Student: The eye goes first to a phenylalanine in a loop of the target, because so much of the binder gathers around it. The target is the head fiber protein from Alistipes, perhaps only one domain of it, and the binder is an 88-residue minibinder.
Target sequence: MSWQNKFYDAPEPDKVVFEVVFSEKEGGGTVDVTELDGDLPAGSVVGLATGNIYKPIKGATLVKAIGAEDTNIEIAKGSGFKQGEFIAFGGKAVAITAINSSDASKDVLTTAAFGTTVAIGAKGYQAKSAKASGAEAIYTPAYLTGNKLEGGTVNNFVRLVNGASVRAVTTNIAPEILANLKSINLV
Starting binder: DYVLRRVRRIARRILRGYPVEVVPGNKPDVYFVDAFLPLDAARREKRRVRRLMMRVAREISREFPDYQILAGKREAGGYSLMIQKLAQ

Backbone model:
Amino acid sequence: MSWQNKFYDAPEPDKVVFEVVFSEKEGGGTVDVTELDGDLPAGSVVGLATGNIYKPIKGATLVKAIGAEDTNIEIAKGSGFKQGEFIAFGGKAVAITAINSSDASKDVLTTAAFGTTVAIGAKGYQAKSAKASGAEAIYTPAYLTGNKLEGGTVNNFVRLVNGASVRAVTTNIAPEILANLKSINLV
Amino acid sequence: DYVLRRVRRIARRILRGYPVEVVPGNKPDVYFVDAFLPLDAARREKRRVRRLMMRVAREISREFPDYQILAGKREAGGYSLMIQKLAQ
């Protein structure tokens, strides 16, 4: 009888993000970050965009509660959202019509009135389109990146993690996204 | 939670003498068994804990054959099992 159960020992894991890595895609994958102005941190969510190319699914952390009549959404820096994209909280997604990045601590997104309330600290995600409820992510969530990626290019042989315990304080994963990542646990 | 209680009982019995934590995941039917060792623990101690953890996995797999078990090394030291129900 051959042994088939052994402890996965990830090569050079990002210790800030990952507490345990249980499994990765063999051979990694190609991640296109040509549309990003900055680097993509380790533990970022990616999904299959076209062919065998993965792209990021942007995440956000709310730094001010959203009121139902609010047309400005305030999120932590570093999310990478752009005008014309869609941001979702709790499955409701709205189009971003403008972005003000002048504040060093936050980005302020201009949208239509959100229509519901959202508590400070809620995690948002990049949606495919505007929607009142059940908004789909721009891609089906599939992996977390195992390493930091250089922005503005296509990265090959990226570590793609599908089984892990990740540190919640270092990651920006919305509950709706986490629901599609069956073997990812926040600790 | 019946599965959590059974997993915890099996883990604590087999890993007696080691710090062990058994917790549910953030999804239904996902559980973790963590055994803690210092990063600089002796090689024989690491081997012993790995062997005991594999015995835990075997017993859980026998009692809950519809669950998948993945095993990984903890970055802070020790070992972890992720126990999750297979999709139907």
């Amino acid at each position: 009888m051959s042994w088939q159960n052994k402890f996965y020992d990830a090569p050079e894991p990002d210790k800030v993000v990952f507490e345990v890595v249980f499994s990765e895609k063999e051979g990694g994958g190609t991640v296109d970050v040509t549309e990003l102005d900055g680097d993509l941190p380790a533990g970022s969510v990616v999904g299959l965009a076209t062919g065998n190319i993965y792209k990021p699914i942007k995440g956000a952390t709310l730094v001010k509660a959203i009121g139902a009549e609010d047309t400005n959404i305030e999120i932590a820096k570093g999310s990478g959202f752009k005008q014309g994209e869609f941001i979702a909280f709790g499955g409701k997604a709205v189009a971003i019509t403008a972005i003000n990045s002048s504040d060093a601590s936050k980005d302020v997104l201009t949208t239509a009135a959100f229509g519901t309330t959202v508590a400070i600290g809620a995690k948002g995600y990049q949606a495919k389109s505007a929607k009142a409820s059940g908004a789909e992510a721009i891609y089906t969530p599939a992996y977390l990146t195992g390493n930091k990626l250089e922005g503005g290019t296509v990265n090959n042989f990226v570590r793609l993690v599908n089984g892990a315990s990740v540190r919640a304080v270092t990651t920006n994963i919305a509950p709706e996204i986490l629901a599609n990542l069956k073997s990812i646990n926040l600790v | 939670d019946y599965v959590l209680r059974r997993v915890r009982r099996i883990a604590r019995r087999i890993l007696r003498g080691y710090p062990v934590e058994v917790v549910p995941g953030n999804k239904p039917d996902v559980y973790f068994v963590d055994a803690f060792l210092p990063l600089d623990a002796a090689r024989r101690e690491k081997r012993r804990v790995r062997r005991l953890m594999m015995r835990v996995a075997r017993e859980i797999s026998r009692e809950f054959p519809d669950y998948q078990i993945l095993a990984g090394k903890r970055e802070a030291g020790g070992y972890s099992l992720m126990i999750q129900k297979l999709a139907q």
What holds them together?

Tutor: That phenylalanine is the target's F7, and in the model the binder's R50, M53, M54, A71, Y79 and L81 all pack against it. Nearby, binder R74 forms a salt bridge with the target's E19, and binder K27, in a loop, hydrogen-bonds to the target's backbone around L178 to I184. Every structure and every verdict on binding here is computed; nothing has been measured.

Student: Could V30T, K73R and L81S together cost the binder some of its grip on the target?

Tutor: Yes, the predicted grip loosens greatly, and the parent sequence stays. No dependable complex is predicted, so the new contacts are unknown. Before, strand residue L81 packed on the target's F7, K73 paired backbone to backbone with its Y8, and V30 only grazed K182. Perhaps small, polar serine suits F7 less well than leucine, but the three substitutions can't be separated.

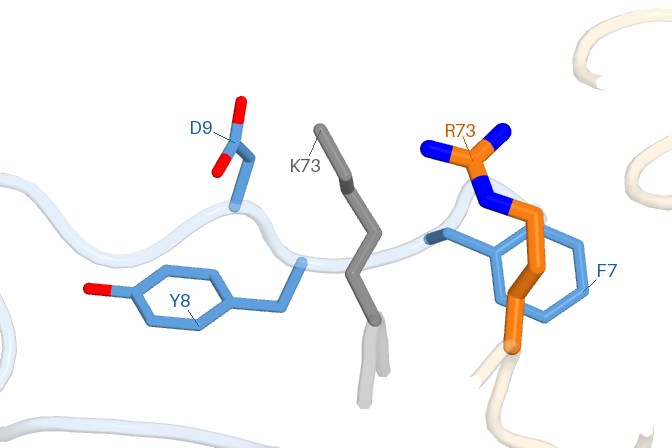
K73R near the target's F7, Y8 and D9, with the old side chain gray, the new one orange and the target blue; the variant is laid onto the earlier pose. Throughout, dashed lines are the polar contacts of just the one model drawn; some don't hold up in repeat predictions, and the text doesn't count them.

Student: What's the likely effect of M54F, R74L, L81F and Q84R?

Tutor: Likely a large loss in binding, so the parent sequence stays. Again the model settles on no reliable complex. The parent's M54, on a helix, packs on the target's W3, N5 and F7; L81 packs on F7; Q84 hydrogen-bonds to S183. R74 has its salt bridge with E19, and uncharged leucine can't keep that, which may be part of the trouble.

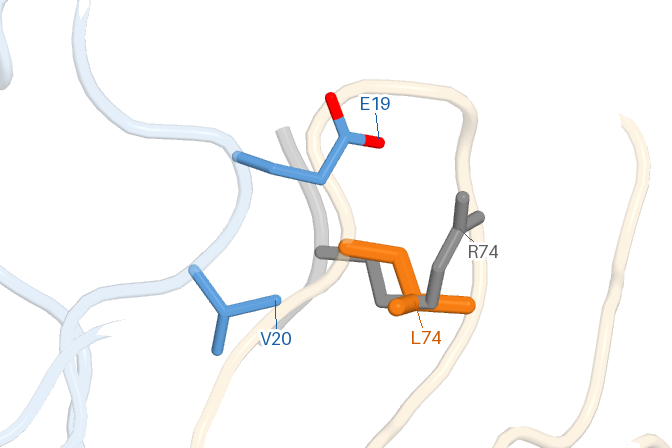
R74L beside the target's E19 and V20, with the variant laid onto the earlier pose.

Student: Would the K27I, M54Y, A71R, E75Q variant bind the target less well than the running best?

Tutor: No, about as well, by prediction, and the parent sequence is kept. The binder shifts. I27 loses K27's hydrogen bonds but still packs on the target's K182, Y54 has no steady contact, and R71 only grazes F22. Q75 keeps its backbone pairing with E19 and packs on V16. Elsewhere, N26 gains a side-chain hydrogen bond to the backbone of L181. Losses and gains may roughly cancel.

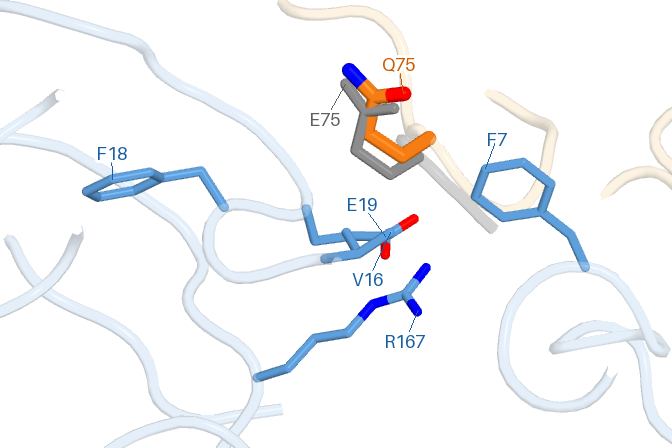
E75Q near the target's F7, V16, F18, E19 and R167, with the old binder laid onto the new pose.

Student: When you have a moment, I would like to know how the G25A, L70E, S80H variant compares with the running best in its affinity for the target.

Tutor: It is predicted to fall far short, so the parent sequence stands. No trustworthy complex emerges. In the parent, strand residues L70 and S80 both pack on the target's F22, S80 also touches V20, and G25 sits loosely near N185. A charged glutamate facing F22 is a plausible culprit, though not a proven one.

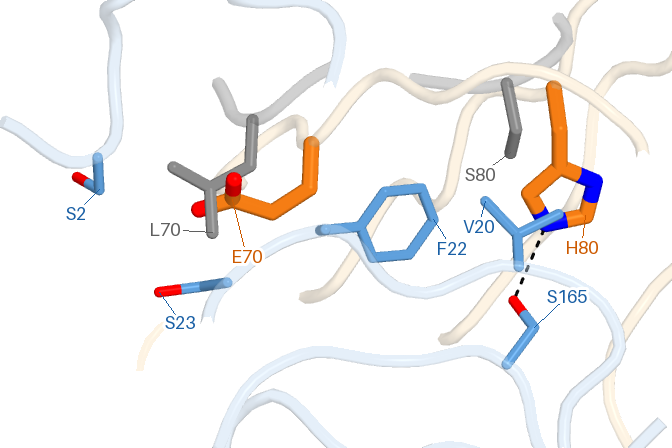
S80H and L70E near the target's S2, V20, F22, S23 and S165.

Student: I wonder if you could help me understand the effect of I60V, Q68E and E75A on how well the binder recognises the target.

Tutor: Recognition improves in the prediction, and all three substitutions carry forward into a new parent sequence. V60, on a helix, touches nothing steadily, just as I60 did. E68 now packs on the target's S2. Loop residue A75 gives up P13 but keeps K15, E19 and the backbone pairing with E19. Removing a negative charge beside E19 may help, but the step doesn't isolate it.

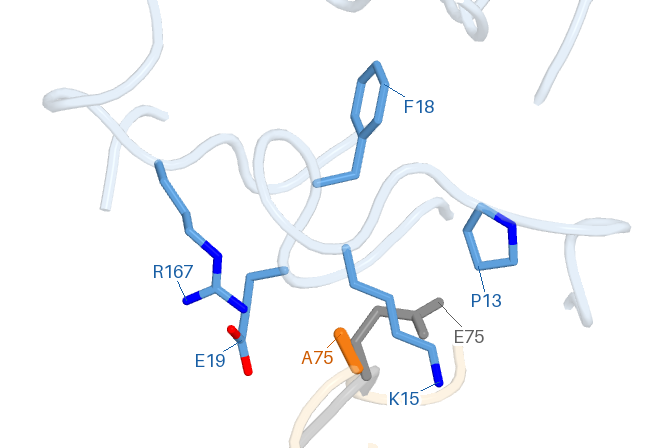
E75A near the target's P13, K15, F18, E19 and R167.

Student: Could G25S, F32Y, I69Q and S80F cost the binder some of its grip on the target?

Tutor: Yes, the modelled grip loosens greatly, and the parent sequence stays. The complex can't be placed with any certainty. Until now F32 has packed on the target's F22 and N185, S80 on V20 and F22, and I69 on W3 while pairing with the backbones of S2 and Q4. Polar glutamine probably suits W3 less than isoleucine does; the share of each substitution is unknown.

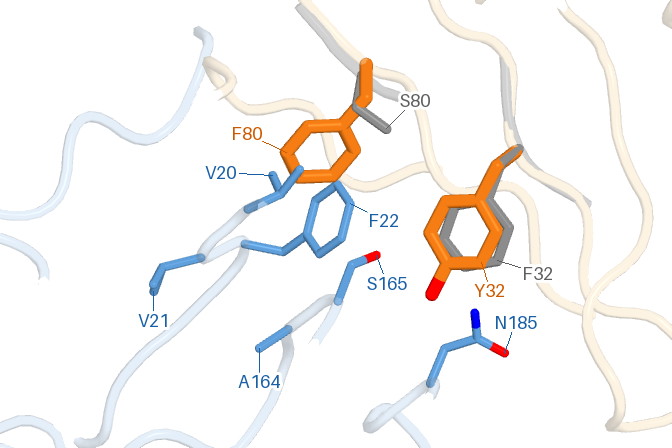
F32Y and S80F near the target's V20, V21, F22, A164, S165 and N185, with the variant laid onto the earlier pose.

Student: What's the likely effect of N26V, M54L, E68T and S80M?

Tutor: Likely a large loss in binding, so the parent sequence stays. The new arrangement can't be read reliably. The parent's M54 packs on the target's W3, N5, K6 and F7, E68 on S2, and S80 on V20 and F22. Loop residue N26 hydrogen-bonds through its side chain to the backbone of L186, something nonpolar valine can't do. That may contribute.

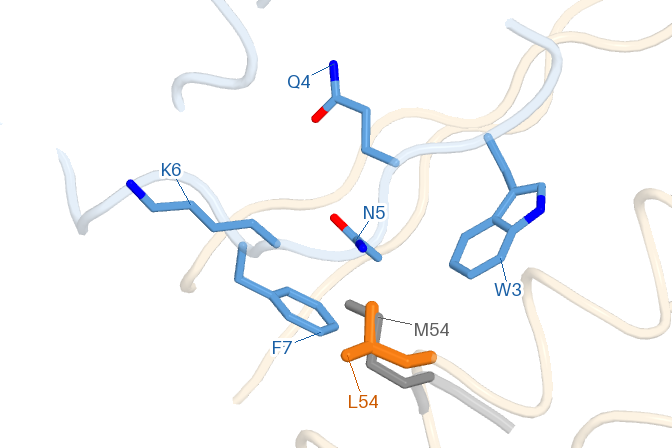
M54L near the target's W3, Q4, N5, K6 and F7.

Student: Would the I69L, R74I, Y79F variant bind the target less well than the running best?

Tutor: Yes, far less well, by prediction, and the parent sequence stays. Here the contacts are visible. L69 loses the backbone pairing with the target's S2 and Q4 and the packing on W3. F79 no longer holds F7, and M53 loses it too. I74 still packs on V20, but without a charge it has no salt bridge to E19, a likely part of the cost.

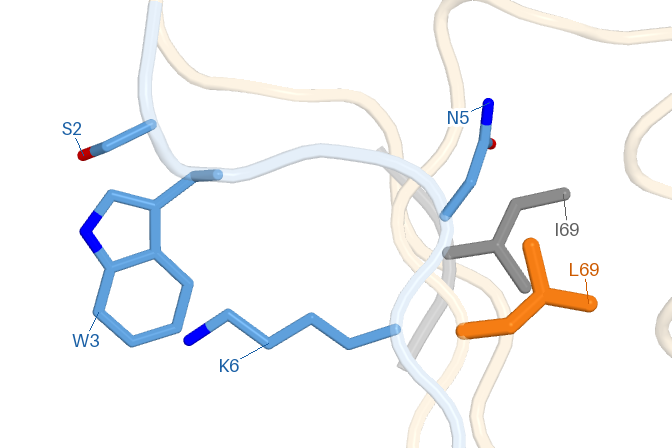
I69L near the target's S2, W3, N5 and K6.

Student: How does the V20R, L70Y, A75P variant compare with the running best in its affinity for the target?

Tutor: It is expected to fall far short, leaving the parent sequence in place. The model can't fix a binding position. The binder's own V20 had no steady target contact, L70 packed on the target's Q4 and F22, and A75 packed on K15 and E19 while pairing with E19's backbone. Tyrosine's extra bulk at 70 may crowd F22, but the other two substitutions could matter as much.

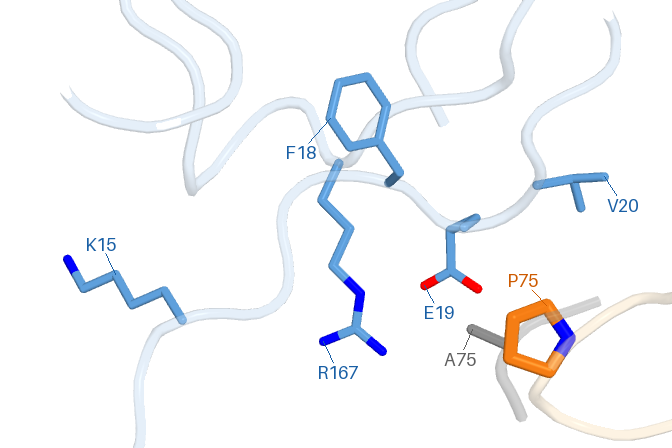
A75P near the target's K15, F18, E19, V20 and R167.

Student: I wonder what K27E, on its own, does to how well the binder recognises the target.

Tutor: Recognition suffers, plainly, in the prediction, and K27 stays. Lysine's side chain hydrogen-bonds to the target's backbone at L178, L181, K182 and I184. Glutamate keeps none of these and only packs on K182. With a single substitution, the loss belongs to K27E, and the reversed charge is the probable reason.

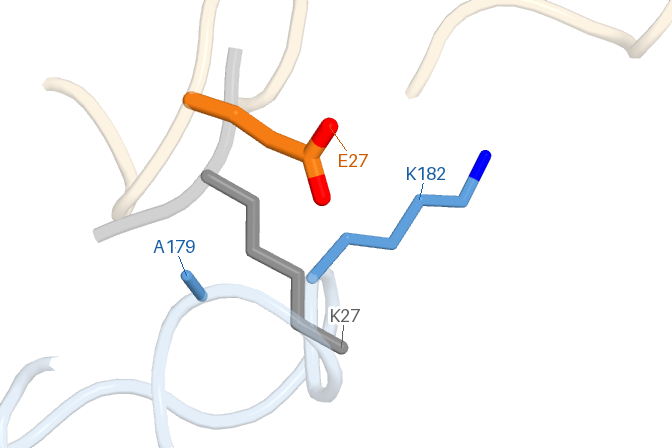
K27E near the target's A179 and K182, with the old binder laid onto the new pose.

Student: Could A71G cost the binder some of its grip on the target?

Tutor: No, the predicted grip tightens, and G71 joins the parent sequence. Oddly, this strand position loses its packing on the target's F7 and its backbone bonds to Q4 and Y8, leaving only glancing contacts. Meanwhile N26 gains side-chain hydrogen bonds to the backbones of L178 and L181. Glycine's small size may let the binder settle differently, but the contacts don't fully explain the gain.

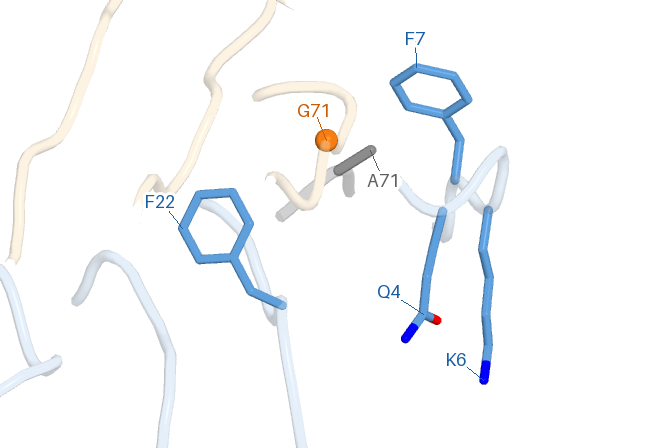
A71G near the target's Q4, K6, F7 and F22.

Student: What's the likely effect of V30K, R50E and A57I?

Tutor: Likely a large loss in binding, so the parent sequence stays. The pose shifts. V30 had packed on the target's K182 and S183; K30 instead hydrogen-bonds to the backbone of K182. E50 loses R50's packing on F7, while I57 gains N5. N26 loses its hold on L178 and A179. Bringing a second positive charge up to K182 may be unfavourable.

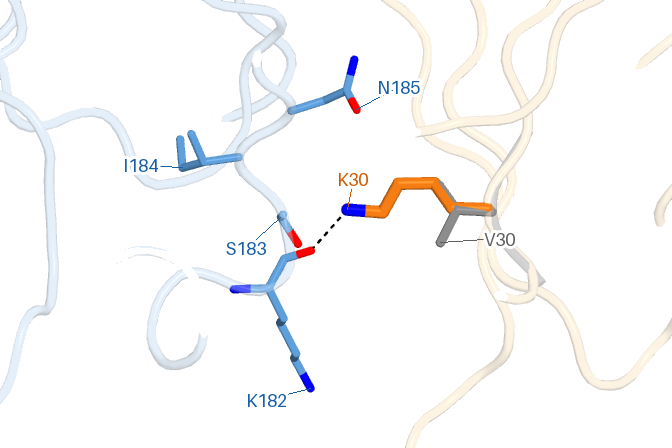
V30K near the target's K182, S183, I184 and N185, with the old binder laid onto the new pose.

Student: Would the G25E, M54A, M82L, Q84M variant bind the target less well than the running best?

Tutor: Yes, far less well, by prediction, and the parent sequence holds. E25 gains packing on the target's N185, but A54 loses M54's firm contact with W3, and L82 keeps F22 while losing G163 and S183. Q84 had hydrogen-bonded to S183; methionine, lacking a polar group to match, merely grazes it. That could be one cause among several.

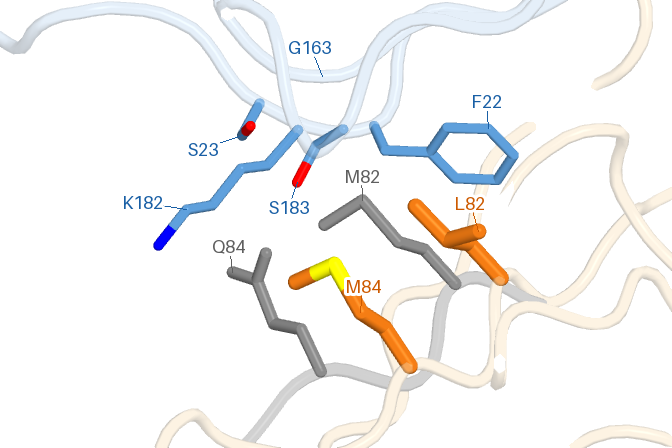
M82L and Q84M near the target's F22, S23, G163, K182 and S183.

Student: And how does the K27R, L70Y, G71A, G72A variant compare with the running best in its affinity for the target?

Tutor: It is predicted to fall far short, so the parent sequence remains. R27 keeps the target's K182 but loses N180. Y70 trades Q4 for S23 and keeps F22, A71 has only passing contacts, and A72 gains packing on F22. N26 loses A179 and K182. Added bulk along the strand may be poorly tolerated, but these contacts don't settle it.

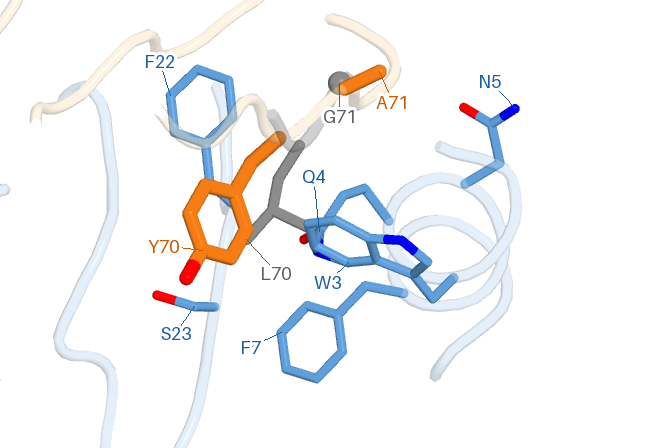
L70Y and G71A near the target's W3, Q4, N5, F7, F22 and S23.

Student: Help me understand the effect of V30I, F64L and K73E on how well the binder recognises the target.

Tutor: Recognition suffers, plainly, in the prediction, and the parent sequence stays. I30 only skims the target's K182 and S183, where V30 packed, and position 64 has no steady contact either way. E73 pairs with the backbone of Y8 and packs on D9 and A10, yet it sets a negative charge close to D9's own. That repulsion is a reasonable suspect.

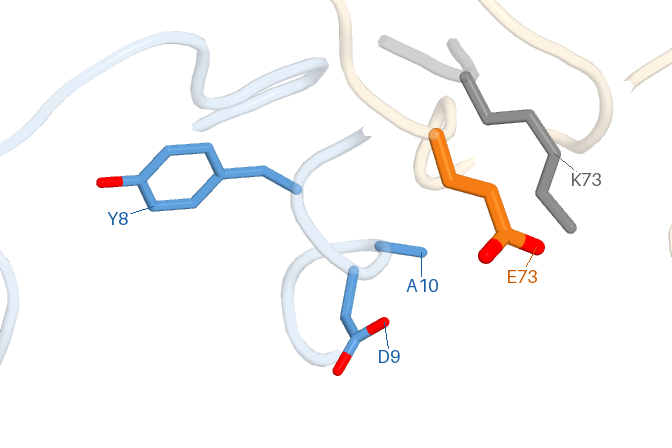
K73E near the target's Y8, D9 and A10.

Student: Could Y67L, E68Q and G71F cost the binder some of its grip on the target?

Tutor: Yes, the predicted grip loosens, and the parent sequence stays. Positions 67 and 68 have no steady target contact before or after. F71 only brushes the target's F22, so its large ring seems to earn nothing for its size. The pose also shifts, and N26 loses A179 and its backbone pairing with K182.

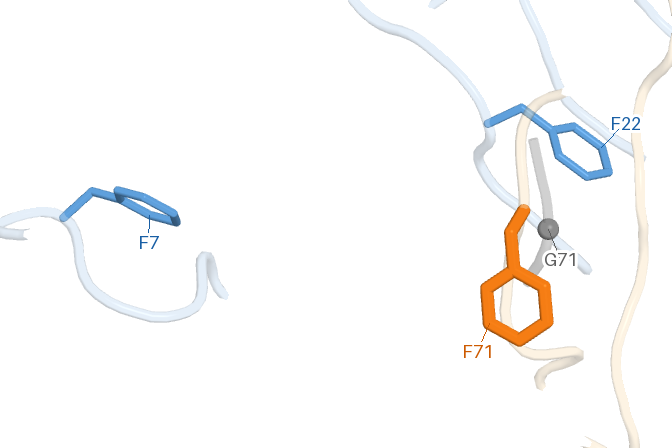
G71F near the target's F7 and F22.

Student: What's the likely effect of V23K, F32L, I69V and A75L?

Tutor: Likely a loss in binding, so the parent sequence stays. K23 and V69 have no steady contact, and L75 still packs on the target's E19 and pairs with its backbone. L32 keeps N185 but loses F22 and S183, perhaps because leucine is smaller and has no aromatic ring. The pose shifts, and N26 now hydrogen-bonds to the backbone of L186 instead of L178. Nothing here clearly explains the result.

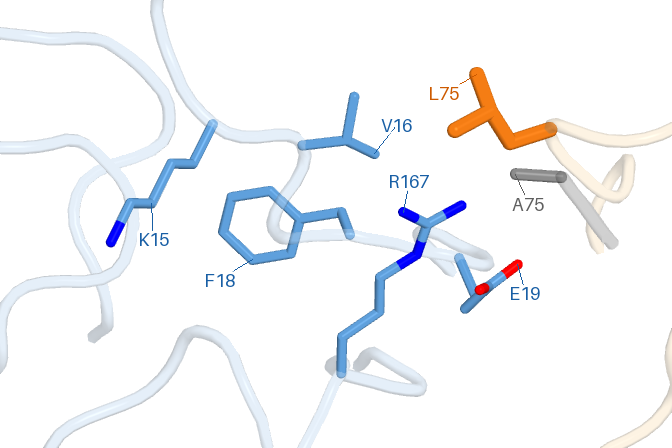
A75L near the target's K15, V16, F18, E19 and R167.

Student: Would the P19D, V23K, F32L, L70M variant bind the target less well than the running best?

Tutor: No, it would bind better, by prediction, and all four substitutions carry forward. D19 touches nothing steadily, K23 skims the target's V187, L32 has only light contacts, and M70 keeps F22 but drops Q4. N26 and K27 move to L186 and L178, yet they did much the same in the previous, losing step, which shared V23K and F32L. So the contacts don't explain the gain.

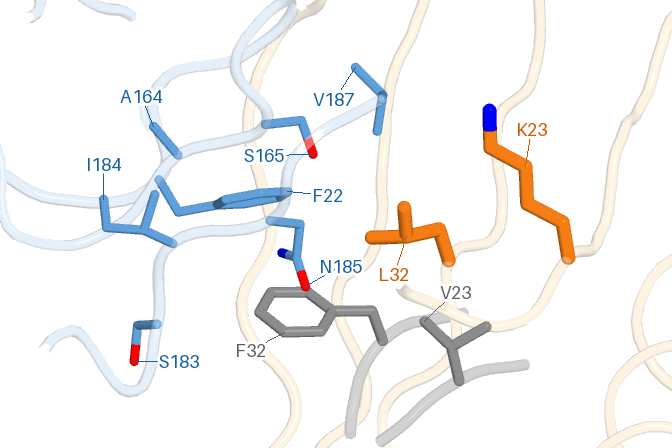
F32L and V23K near the target's F22, A164, S165, S183, I184, N185 and V187.

Student: So which design ends up best?

Tutor: This last one, predicted to bind far better than the start. It carries P19D, V23K, F32L, I60V, Q68E, L70M, A71G and E75A.
Best design: DYVLRRVRRIARRILRGYDVEVKPGNKPDVYLVDAFLPLDAARREKRRVRRLMMRVAREVSREFPDYEIMGGKRAAGGYSLMIQKLAQ

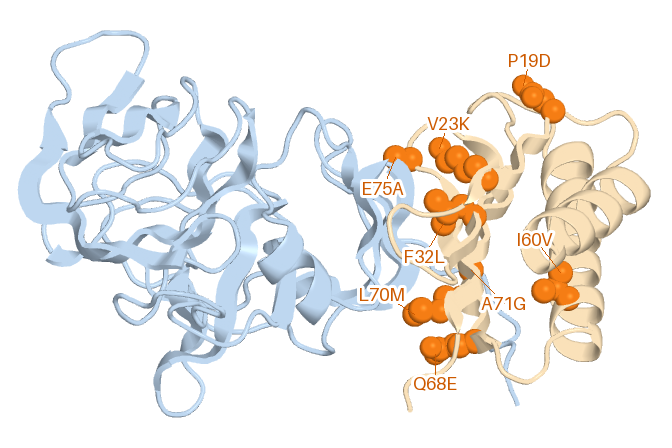
The whole final complex, with the target pale blue, the binder pale orange and the side chains that differ from the start shown as orange spheres.

Student: What does this target want from a binder?

Tutor: The predictions favor nonpolar side chains around the target's W3 and F7: M54, I69 and L81, with M53 and Y79 helping. No replacement tried at 54, 69 or 81 brought a gain, though all came in groups. Next to them, K73 faces D9 and R74 faces E19. Keep those positive charges; even K73R sat in a losing group.

At the other end, K27 is the best-supported choice, since K27E lost on its own, although K27I came out level in company. N26 and Q84 offer polar side chains for the target's backbone and for S183. Against F22, a nonpolar residue at 70 looks sensible: methionine came with a gain, glutamate and tyrosine with losses. Small residues are favored at 71, where glycine won alone, at 75, where alanine came with a gain, and at 80, where every larger replacement was in a losing group.

Avoid negative charge at 27 and probably at 73, and be wary of bulk at 71, 75 and 80. V30 is also best left alone, on the evidence of three losing groups.